The target is a TIGR03085 family protein from Mycobacteriales.

Target sequence: MPWVRSFASLSEFFVHHEDVRRANRLGPRDDLTPALENALWRNVQRGSRFLSRRIDEVGLDIVWRGTQQRITVRTGDPVAELNGSPGELLLYLFGRQAAAQVAVSGPQAAVDAVRNARFGM

Starting nanobody, numbered sequentially along the chain: EVQLVESGGGLVQPGGSLRLSCTASGMTSSLFIRGWYRQAPGNQRELAATIFDEKLTVYADSVKGRFTISRDKNTVYLQMNSLKPEDTAVYYCHLLRISEDEDDKQYWGQGTQVTVSS

The two are predicted to dock like this:
Amino acid sequence: MPWVRSFASLSEFFVHHEDVRRANRLGPRDDLTPALENALWRNVQRGSRFLSRRIDEVGLDIVWRGTQQRITVRTGDPVAELNGSPGELLLYLFGRQAAAQVAVSGPQAAVDAVRNARFGM
Amino acid sequence: EVQLVESGGGLVQPGGSLRLSCTASGMTSSLFIRGWYRQAPGNQRELAATIFDEKLTVYADSVKGRFTISRDKNTVYLQMNSLKPEDTAVYYCHLLRISEDEDDKQYWGQGTQVTVSS
């Protein structure tokens, strides 16, 4: 993957930094500040429709684990749910589905559609 | 508005050291990612190092173990040790301001020349 000429956004910075950490066998961070988590969540909200655009026939909801914050990213039937922390959700949406600790739930057809989709830019 | 002032570049022999400084003014109580990028003649601008707070750092592979990024208040530093001719470039201070209401915004310094030559 070619180097980014500059990090133009928090999302680019975070995903790159996590790619390096996960390549070094580190797990999800436990040291994110509330300000950073809120900023990552805003980026999940802003970017999730585009990053999930290859999902056509099923709906998709995204939930910040342990909160009441839920967004409907794609309408459809049946509906799958992604549940995780903002950083893990962002990592998942940027195509790092194997490394991200995100729970995928819902009717099997929706879960399969999400698992088979290519997320990301 | 954020303004960035760089210093510390110059001419040094291979194996030498330099310390770049970049002081930001006009910063608010926002989240910031700060860093150093470099551009050698004929090449595209590339990352050298970035830092978020004091723990979250990223280095280009070509500088790992030789360069150290750090910050103190409104100033970010790049300590460059064991310099090689390949490190010759204009070094740019970079600041990414993370906004709640708007797109994140980039700011760049004017650049400072680093030349590593016998």

Nothing here is measured: all structures and effects on binding are model predictions.

## Variant 1

L56P + E100Y is expected to hurt badly. In the starting template, CDR2 Leu56 lies against the target's Phe13, His17 and Arg29, while CDR3 Glu100 meets its Arg42 and makes a backbone hydrogen bond to Arg46. The variant has no reliable placement. Proline may distort CDR2, but either mutation could be responsible.

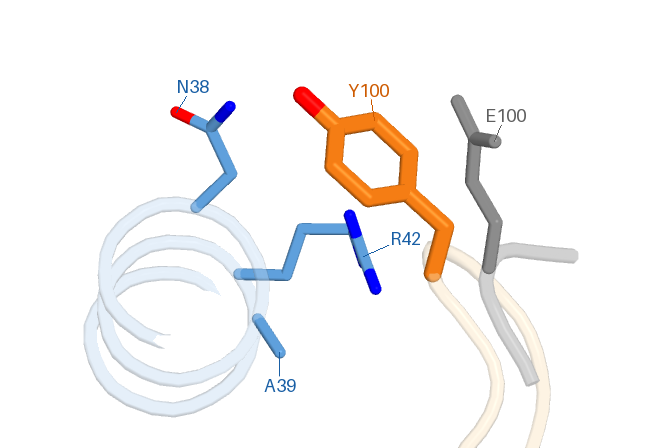
E100Y overlaid on the template's pose near target Asn38, Ala39 and Arg42, with the old side chain gray, the new one orange and target residues blue. These views use one predicted model apiece and draw its polar contacts as dashes; only those that persist from model to model count as bonds in the text.

## Variant 2

I33E + S99G is also expected to hurt a great deal, leaving the binding position uncertain. CDR1 Ile33 rests on the target's Phe13, and a carboxylate is probably a poor partner for that ring. CDR3 Ser99 only grazes target Arg42 and Arg46, though glycine could loosen the loop.

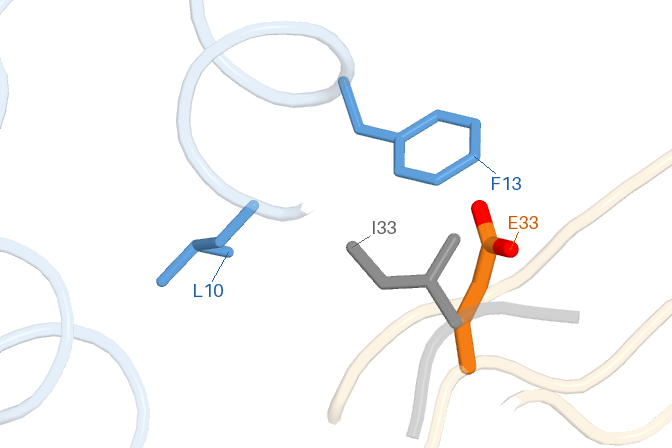
I33E beside target Leu10 and Phe13.

## Variant 3

With L96G + D101G, binding is expected to suffer heavily. In CDR3, Leu96 covers the target's Ala8 and Ser9, and Asp101 brushes its Arg46. The glycines remove both side chains and add flexibility, which may explain why no dependable complex emerges.

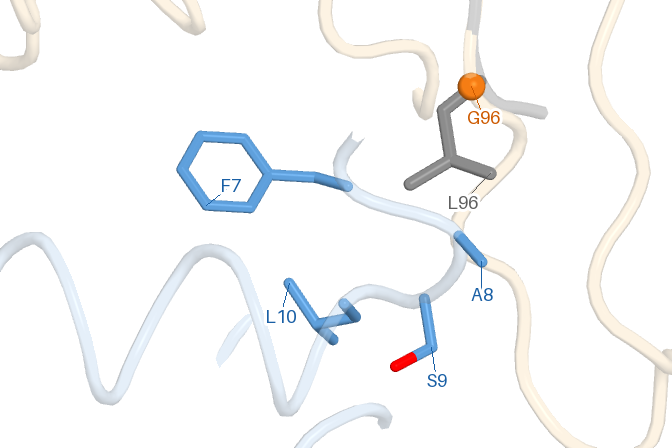
L96G overlaid on the template's pose near target Phe7, Ala8, Ser9 and Leu10.

## Variant 4

I98P + E100D is expected to hurt severely, and the model cannot settle on a placement. CDR3 Ile98 provides a hydrophobic contact with the target's Leu10. Proline restricts the backbone there, while aspartate keeps Glu100's charge but shortens its reach toward target Arg42. Their effects cannot be separated.

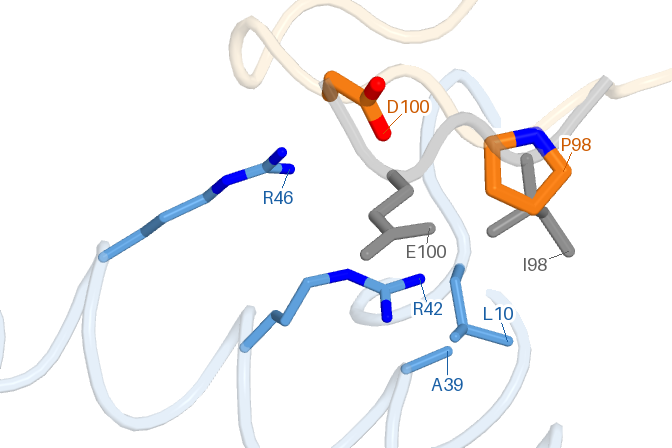
E100D and I98P overlaid on the template's pose near target Leu10, Ala39, Arg42 and Arg46.

## Variant 5

I33H + T57H + Y59M + L96N is expected to hurt greatly. In CDR2, Thr57 makes a backbone hydrogen bond to the target's His17, and Tyr59 has no consistent contact. The other two mutations put polar groups where aliphatic chains meet target Phe13, Ala8 and Ser9, a plausible reason for the uncertain docking.

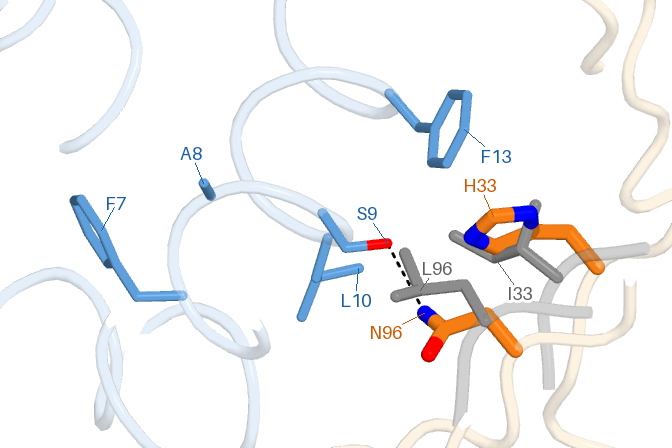
I33H and L96N near target Phe7, Ala8, Ser9, Leu10 and Phe13.

## Variant 6

I33L + Q106E is expected to help. Leu33 keeps the contact with the target's Phe13 and also reaches its Phe7. CDR3 Glu106 stays against target Ala8 but lacks the glutamine's hydrogen bond to Ser6. Elsewhere, binder Lys55 gains a salt bridge to Asp31, binder Val58 meets Phe7, and binder Thr57 loses its bond to His17.

Better coverage of the aromatic rings may outweigh the lost hydrogen bonds, though neither mutation is tested alone. Both enter the template.

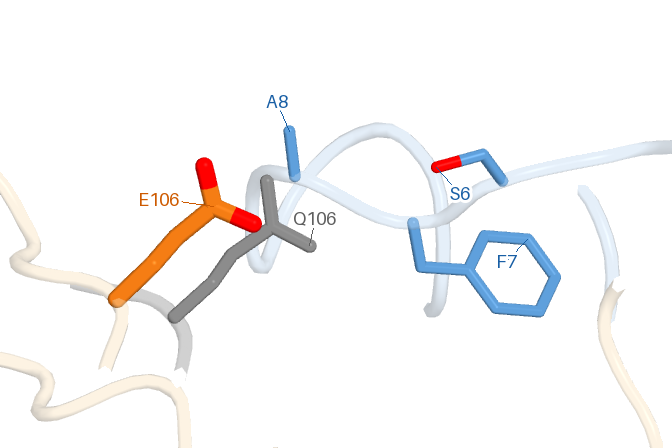
Q106E beside target Ser6, Phe7 and Ala8.

## Variant 7

K55N + T57Y + H94N + E100H is expected to hurt sharply, and no trustworthy pose remains. Asparagine cannot keep CDR2 Lys55's salt bridge to the target's Asp31, and histidine removes Glu100's negative charge beside target Arg42 and Arg46. Binder Thr57 and His94 have only glancing contacts, with His17 and Phe7 respectively. No single cause can be picked out.

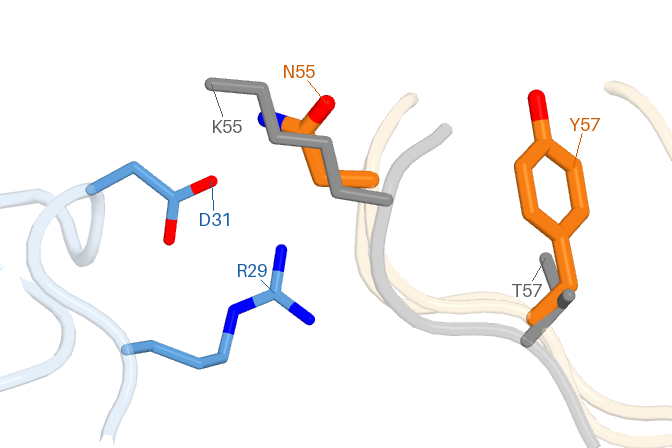
K55N and T57Y overlaid on the template's pose near target Arg29 and Asp31.

## Variant 8

L33M + L56M is expected to hurt. Met33 meets the same target residues as leucine, Phe7 and Phe13. Met56 retains Phe13, His17 and Arg29 and adds Phe14, while binder Glu102 loses a backbone hydrogen bond to Arg46. These contacts do not clearly explain the decline.

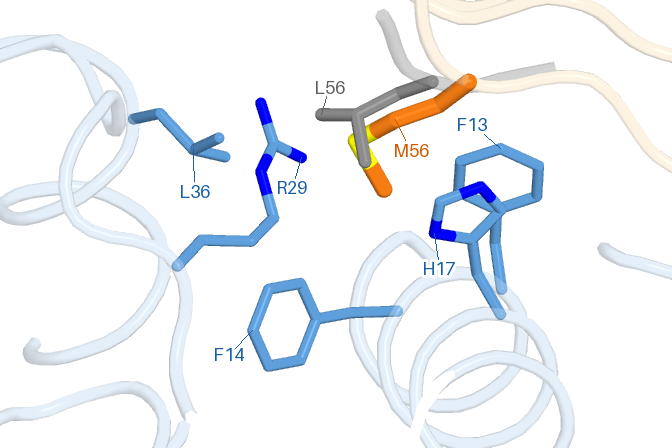
L56M among target Phe13, Phe14, His17, Arg29 and Leu36.

## Variant 9

L56M + V58I is expected to help, and becomes the template. The longer Met56 again reaches the target's Phe14. CDR2 Ile58 touches the same target residues as valine, Phe7, Phe13, His16 and His17, and its extra carbon may fill the space among those rings better. Since L56M appears in both this variant and the last, L33M now looks the likelier liability there.

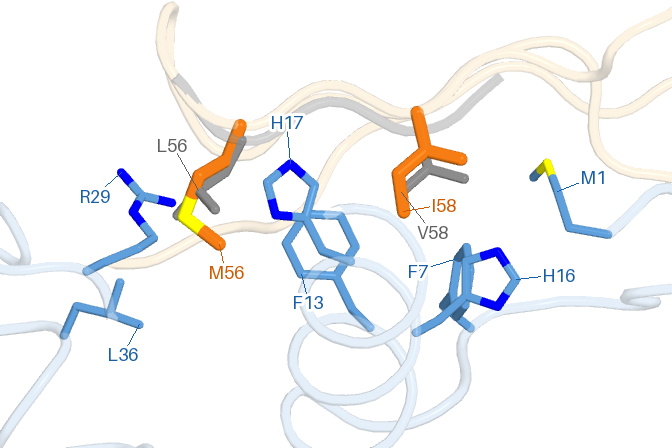
V58I and L56M near target Phe7, Phe13, His16, His17, Arg29 and Leu36.

## Variant 10

L33V + I98Y is expected to do substantial harm. Valine may be too short to span the target's Phe7 and Phe13 as Leu33 does, and tyrosine may crowd the place Ile98 occupies against target Leu10. With no reliable pose, both remain inferences.

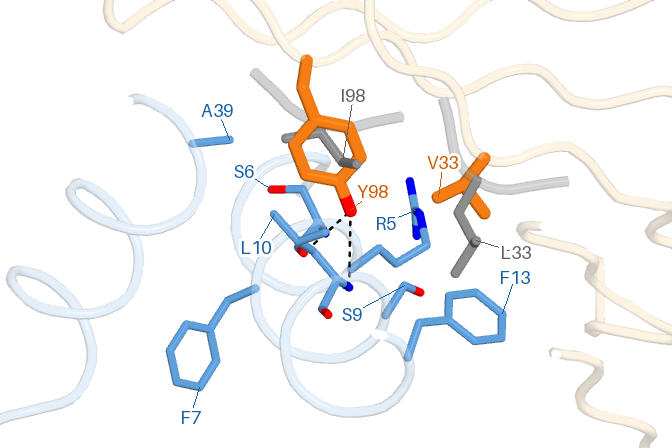
I98Y and L33V near target Phe7, Ser9, Leu10, Phe13 and Ala39.

## Variant 11

I58M + L96R is expected to hurt markedly, leaving the complex ill-defined. Methionine replaces the compact, branched Ile58 among the target's phenylalanines and histidines. Arginine brings length and charge to Leu96's site over target Ala8 and Ser9, a surface probably better suited to a nonpolar chain.

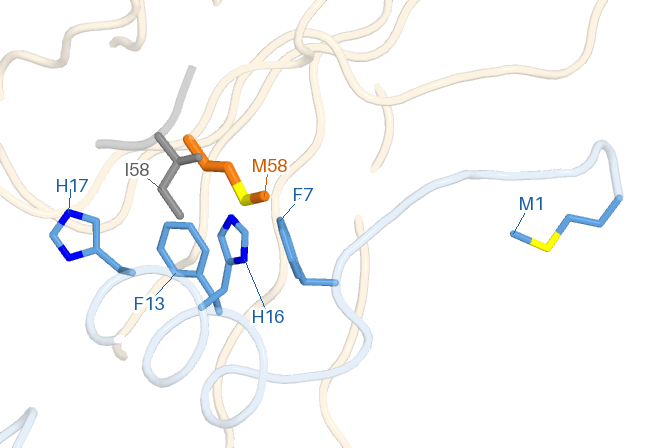
I58M near target Phe7, Phe13, His16 and His17.

## Variant 12

Y59M + I98D is expected to hurt. Binder position 59 remains without a consistent contact. Asp98 still touches the target's Leu10 and adds salt bridges to Arg42 and Arg46 and a hydrogen bond to Asn43, while binder Glu106 loses Ala8. The new polar bonds may not repay the cost of stripping water from a charge and giving up isoleucine's hydrophobic surface.

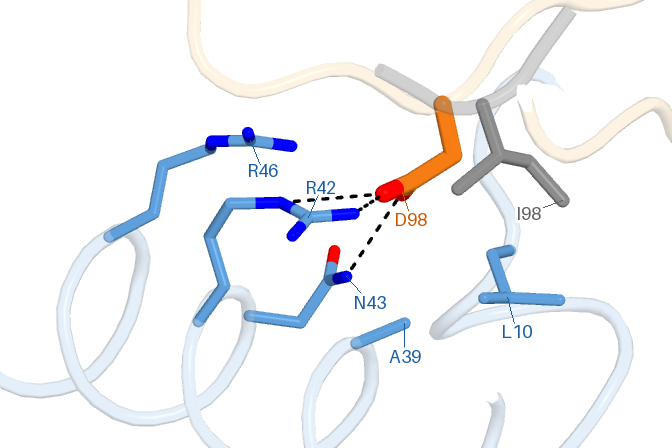
I98D among target Leu10, Ala39, Arg42, Asn43 and Arg46.

## Variant 13

For L33Y + I98T + S99G + D101S, the expectation is that binding is badly hurt. Tyrosine adds bulk against the target's Phe7 and Phe13, and threonine offers its Leu10 less nonpolar surface. Binder Ser99, whose backbone bonds to Arg42, and Asp101, at the edge of Arg46, change too. The model finds no convincing placement, and the blame cannot be divided.

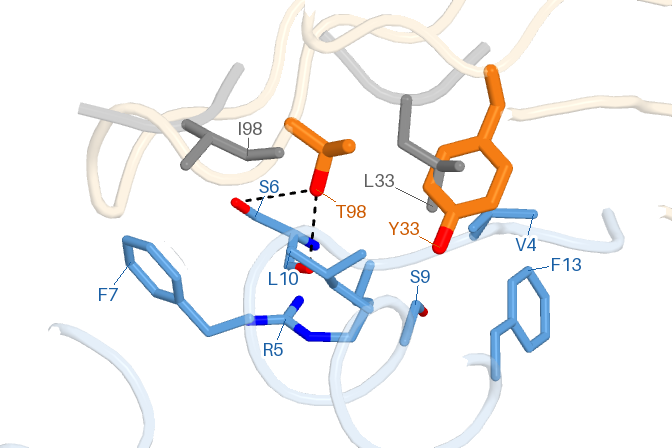
L33Y and I98T near target Phe7, Ser9, Leu10 and Phe13.

## Variant 14

T28I + F52L + K55S + R97E is expected to make little difference. Binder positions 28 and 97 have no consistent contact before or after. In CDR2, Leu52 keeps phenylalanine's contacts with the target's Phe13 and Leu36, and Ser55 trades the Asp31 salt bridge for hydrogen bonds to Arg29. Binder Leu31 shifts from Ala35 to Leu36, and binder Asp104 settles against Ser9. The template stays.

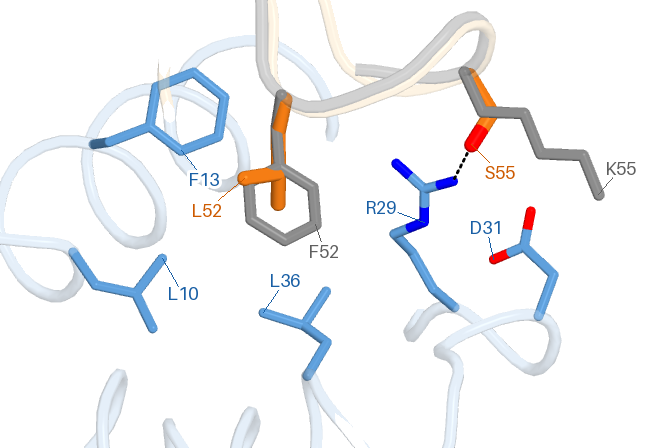
F52L and K55S near target Leu10, Phe13, Arg29, Asp31 and Leu36.

## Variant 15

F52L + K55S alone is likewise expected to be neutral and is not carried forward. Leu52 again meets the target's Phe13 and Leu36, Ser55 bonds to its Arg29, and binder Leu31 makes the same shift. Neither the ring at 52 nor the salt bridge at 55 appears essential, at least when they are replaced together.

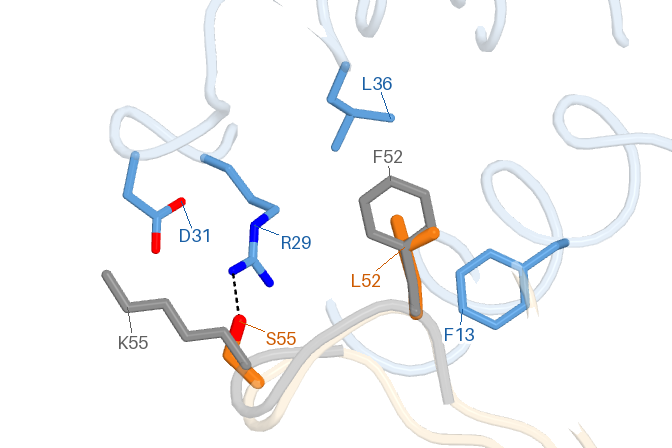
F52L and K55S beside target Phe13, Arg29, Asp31 and Leu36.

## Variant 16

L31G + Y59S + D101A + E106L is expected to hurt considerably, with no secure pose. Glycine removes the CDR1 side chain resting on the target's Ala35, and leucine replaces a charged residue beside its Ala8. Binder Tyr59 and Asp101 have little or no target contact, although they could support loop shape.

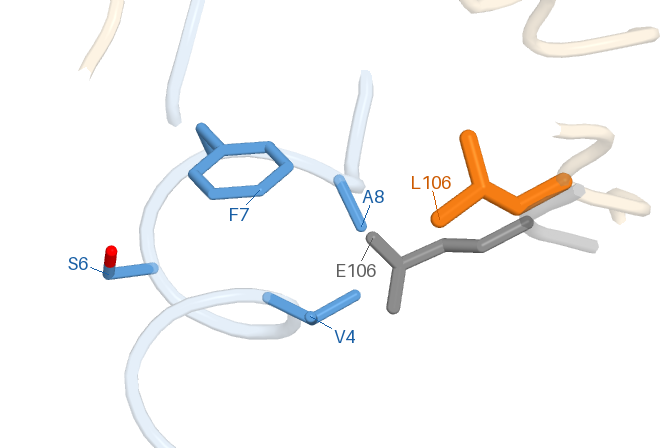
E106L near target Val4, Ser6, Phe7 and Ala8.

## Variant 17

S30D + T57I + E100V + D104E is expected to help. Binder Asp30 has no consistent contact, and Ile57, like threonine, only skims the target's His17. In CDR3, Val100 lies against target Asn38 and Ala39, and its backbone bonds to Arg42, where the glutamate's bonded to Arg46. Asp104 only brushes target Ser9 and Leu10 in the template, whereas the longer Glu104 rests on Ser9 and hydrogen-bonds to Leu10's backbone and to Asn43.

A closer CDR3 fit is the likely explanation, though no mutation is isolated. All four join the template.

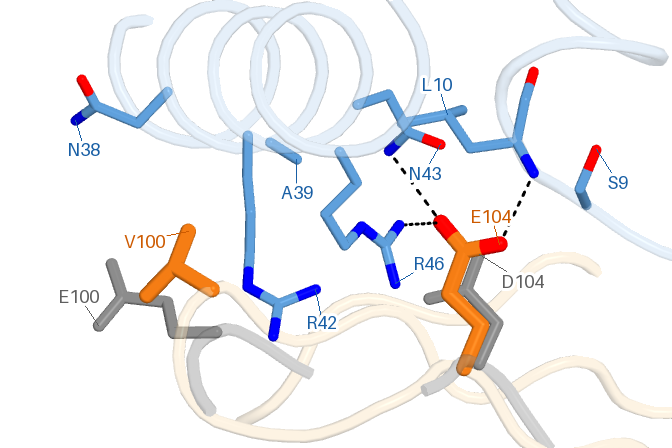
D104E and E100V near target Ser9, Leu10, Asn38, Ala39, Arg42, Asn43 and Arg46.

## Variant 18

I98Y + E104Q is expected to hurt heavily. Tyrosine again replaces isoleucine against the target's Leu10, and again no reliable complex is found. Glutamine keeps Glu104's length but loses its charge, which could weaken the hydrogen bonds to target Leu10 and Asn43. The recurring I98Y is suspect, but E104Q is not cleared.

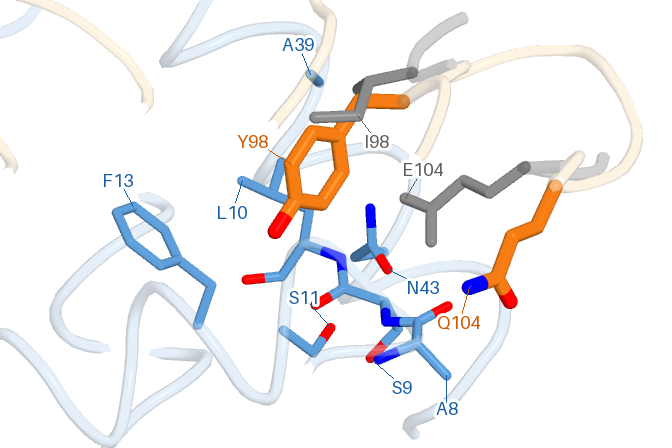
E104Q and I98Y overlaid on the template's pose near target Ser9, Leu10, Phe13, Ala39 and Asn43.

## Final design

Variant 17 is the best overall, with a confidently modelled interface and predicted binding far better than the start. It carries S30D + I33L + L56M + T57I + V58I + E100V + D104E + Q106E.

Final sequence: EVQLVESGGGLVQPGGSLRLSCTASGMTSDLFLRGWYRQAPGNQRELAATIFDEKMIIYADSVKGRFTISRDKNTVYLQMNSLKPEDTAVYYCHLLRISVDEDEKEYWGQGTQVTVSS

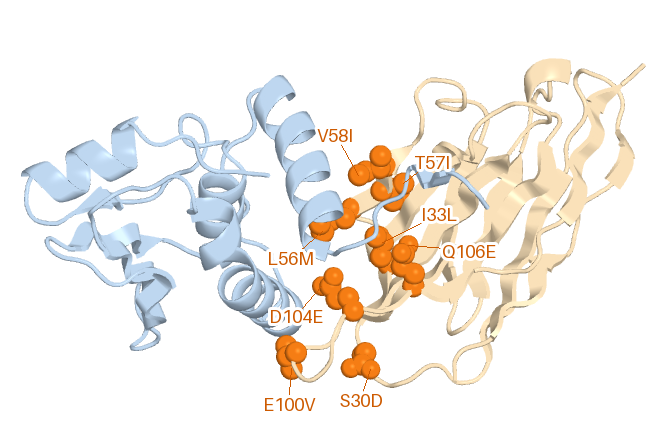
The final complex, with the target pale blue, the binder pale orange and side chains that differ from the start as orange spheres.

## What the predictions favor

The predictions favor medium-sized nonpolar side chains around the target's Phe7, Phe13 and His17: binder Leu33, Met56 and Ile58, with phenylalanine or leucine at 52 reaching Leu36. Framework Tyr37 and Leu47 hold target Ser6 and Phe7 throughout the run's start and finish, but are never varied. At the edge, binder Leu31 meets target Ala35, and position 55 accepts lysine for Asp31 or, alongside Leu52, serine for Arg29.

In CDR3, they favor Leu96 over target Ala8 and Ser9, Ile98 against Leu10, a small hydrophobic Val100 by Asn38 and Ala39, and Glu104 long enough to reach Leu10's backbone and Asn43.

They disfavor variants that replace Leu96 or Ile98, put polar, aromatic or smaller residues at 33, or introduce glycine or proline into the contacting loops, though all this evidence comes from combined mutations. Extra salt bridges to the target's arginines are not predicted to make up for a lost hydrophobic fit.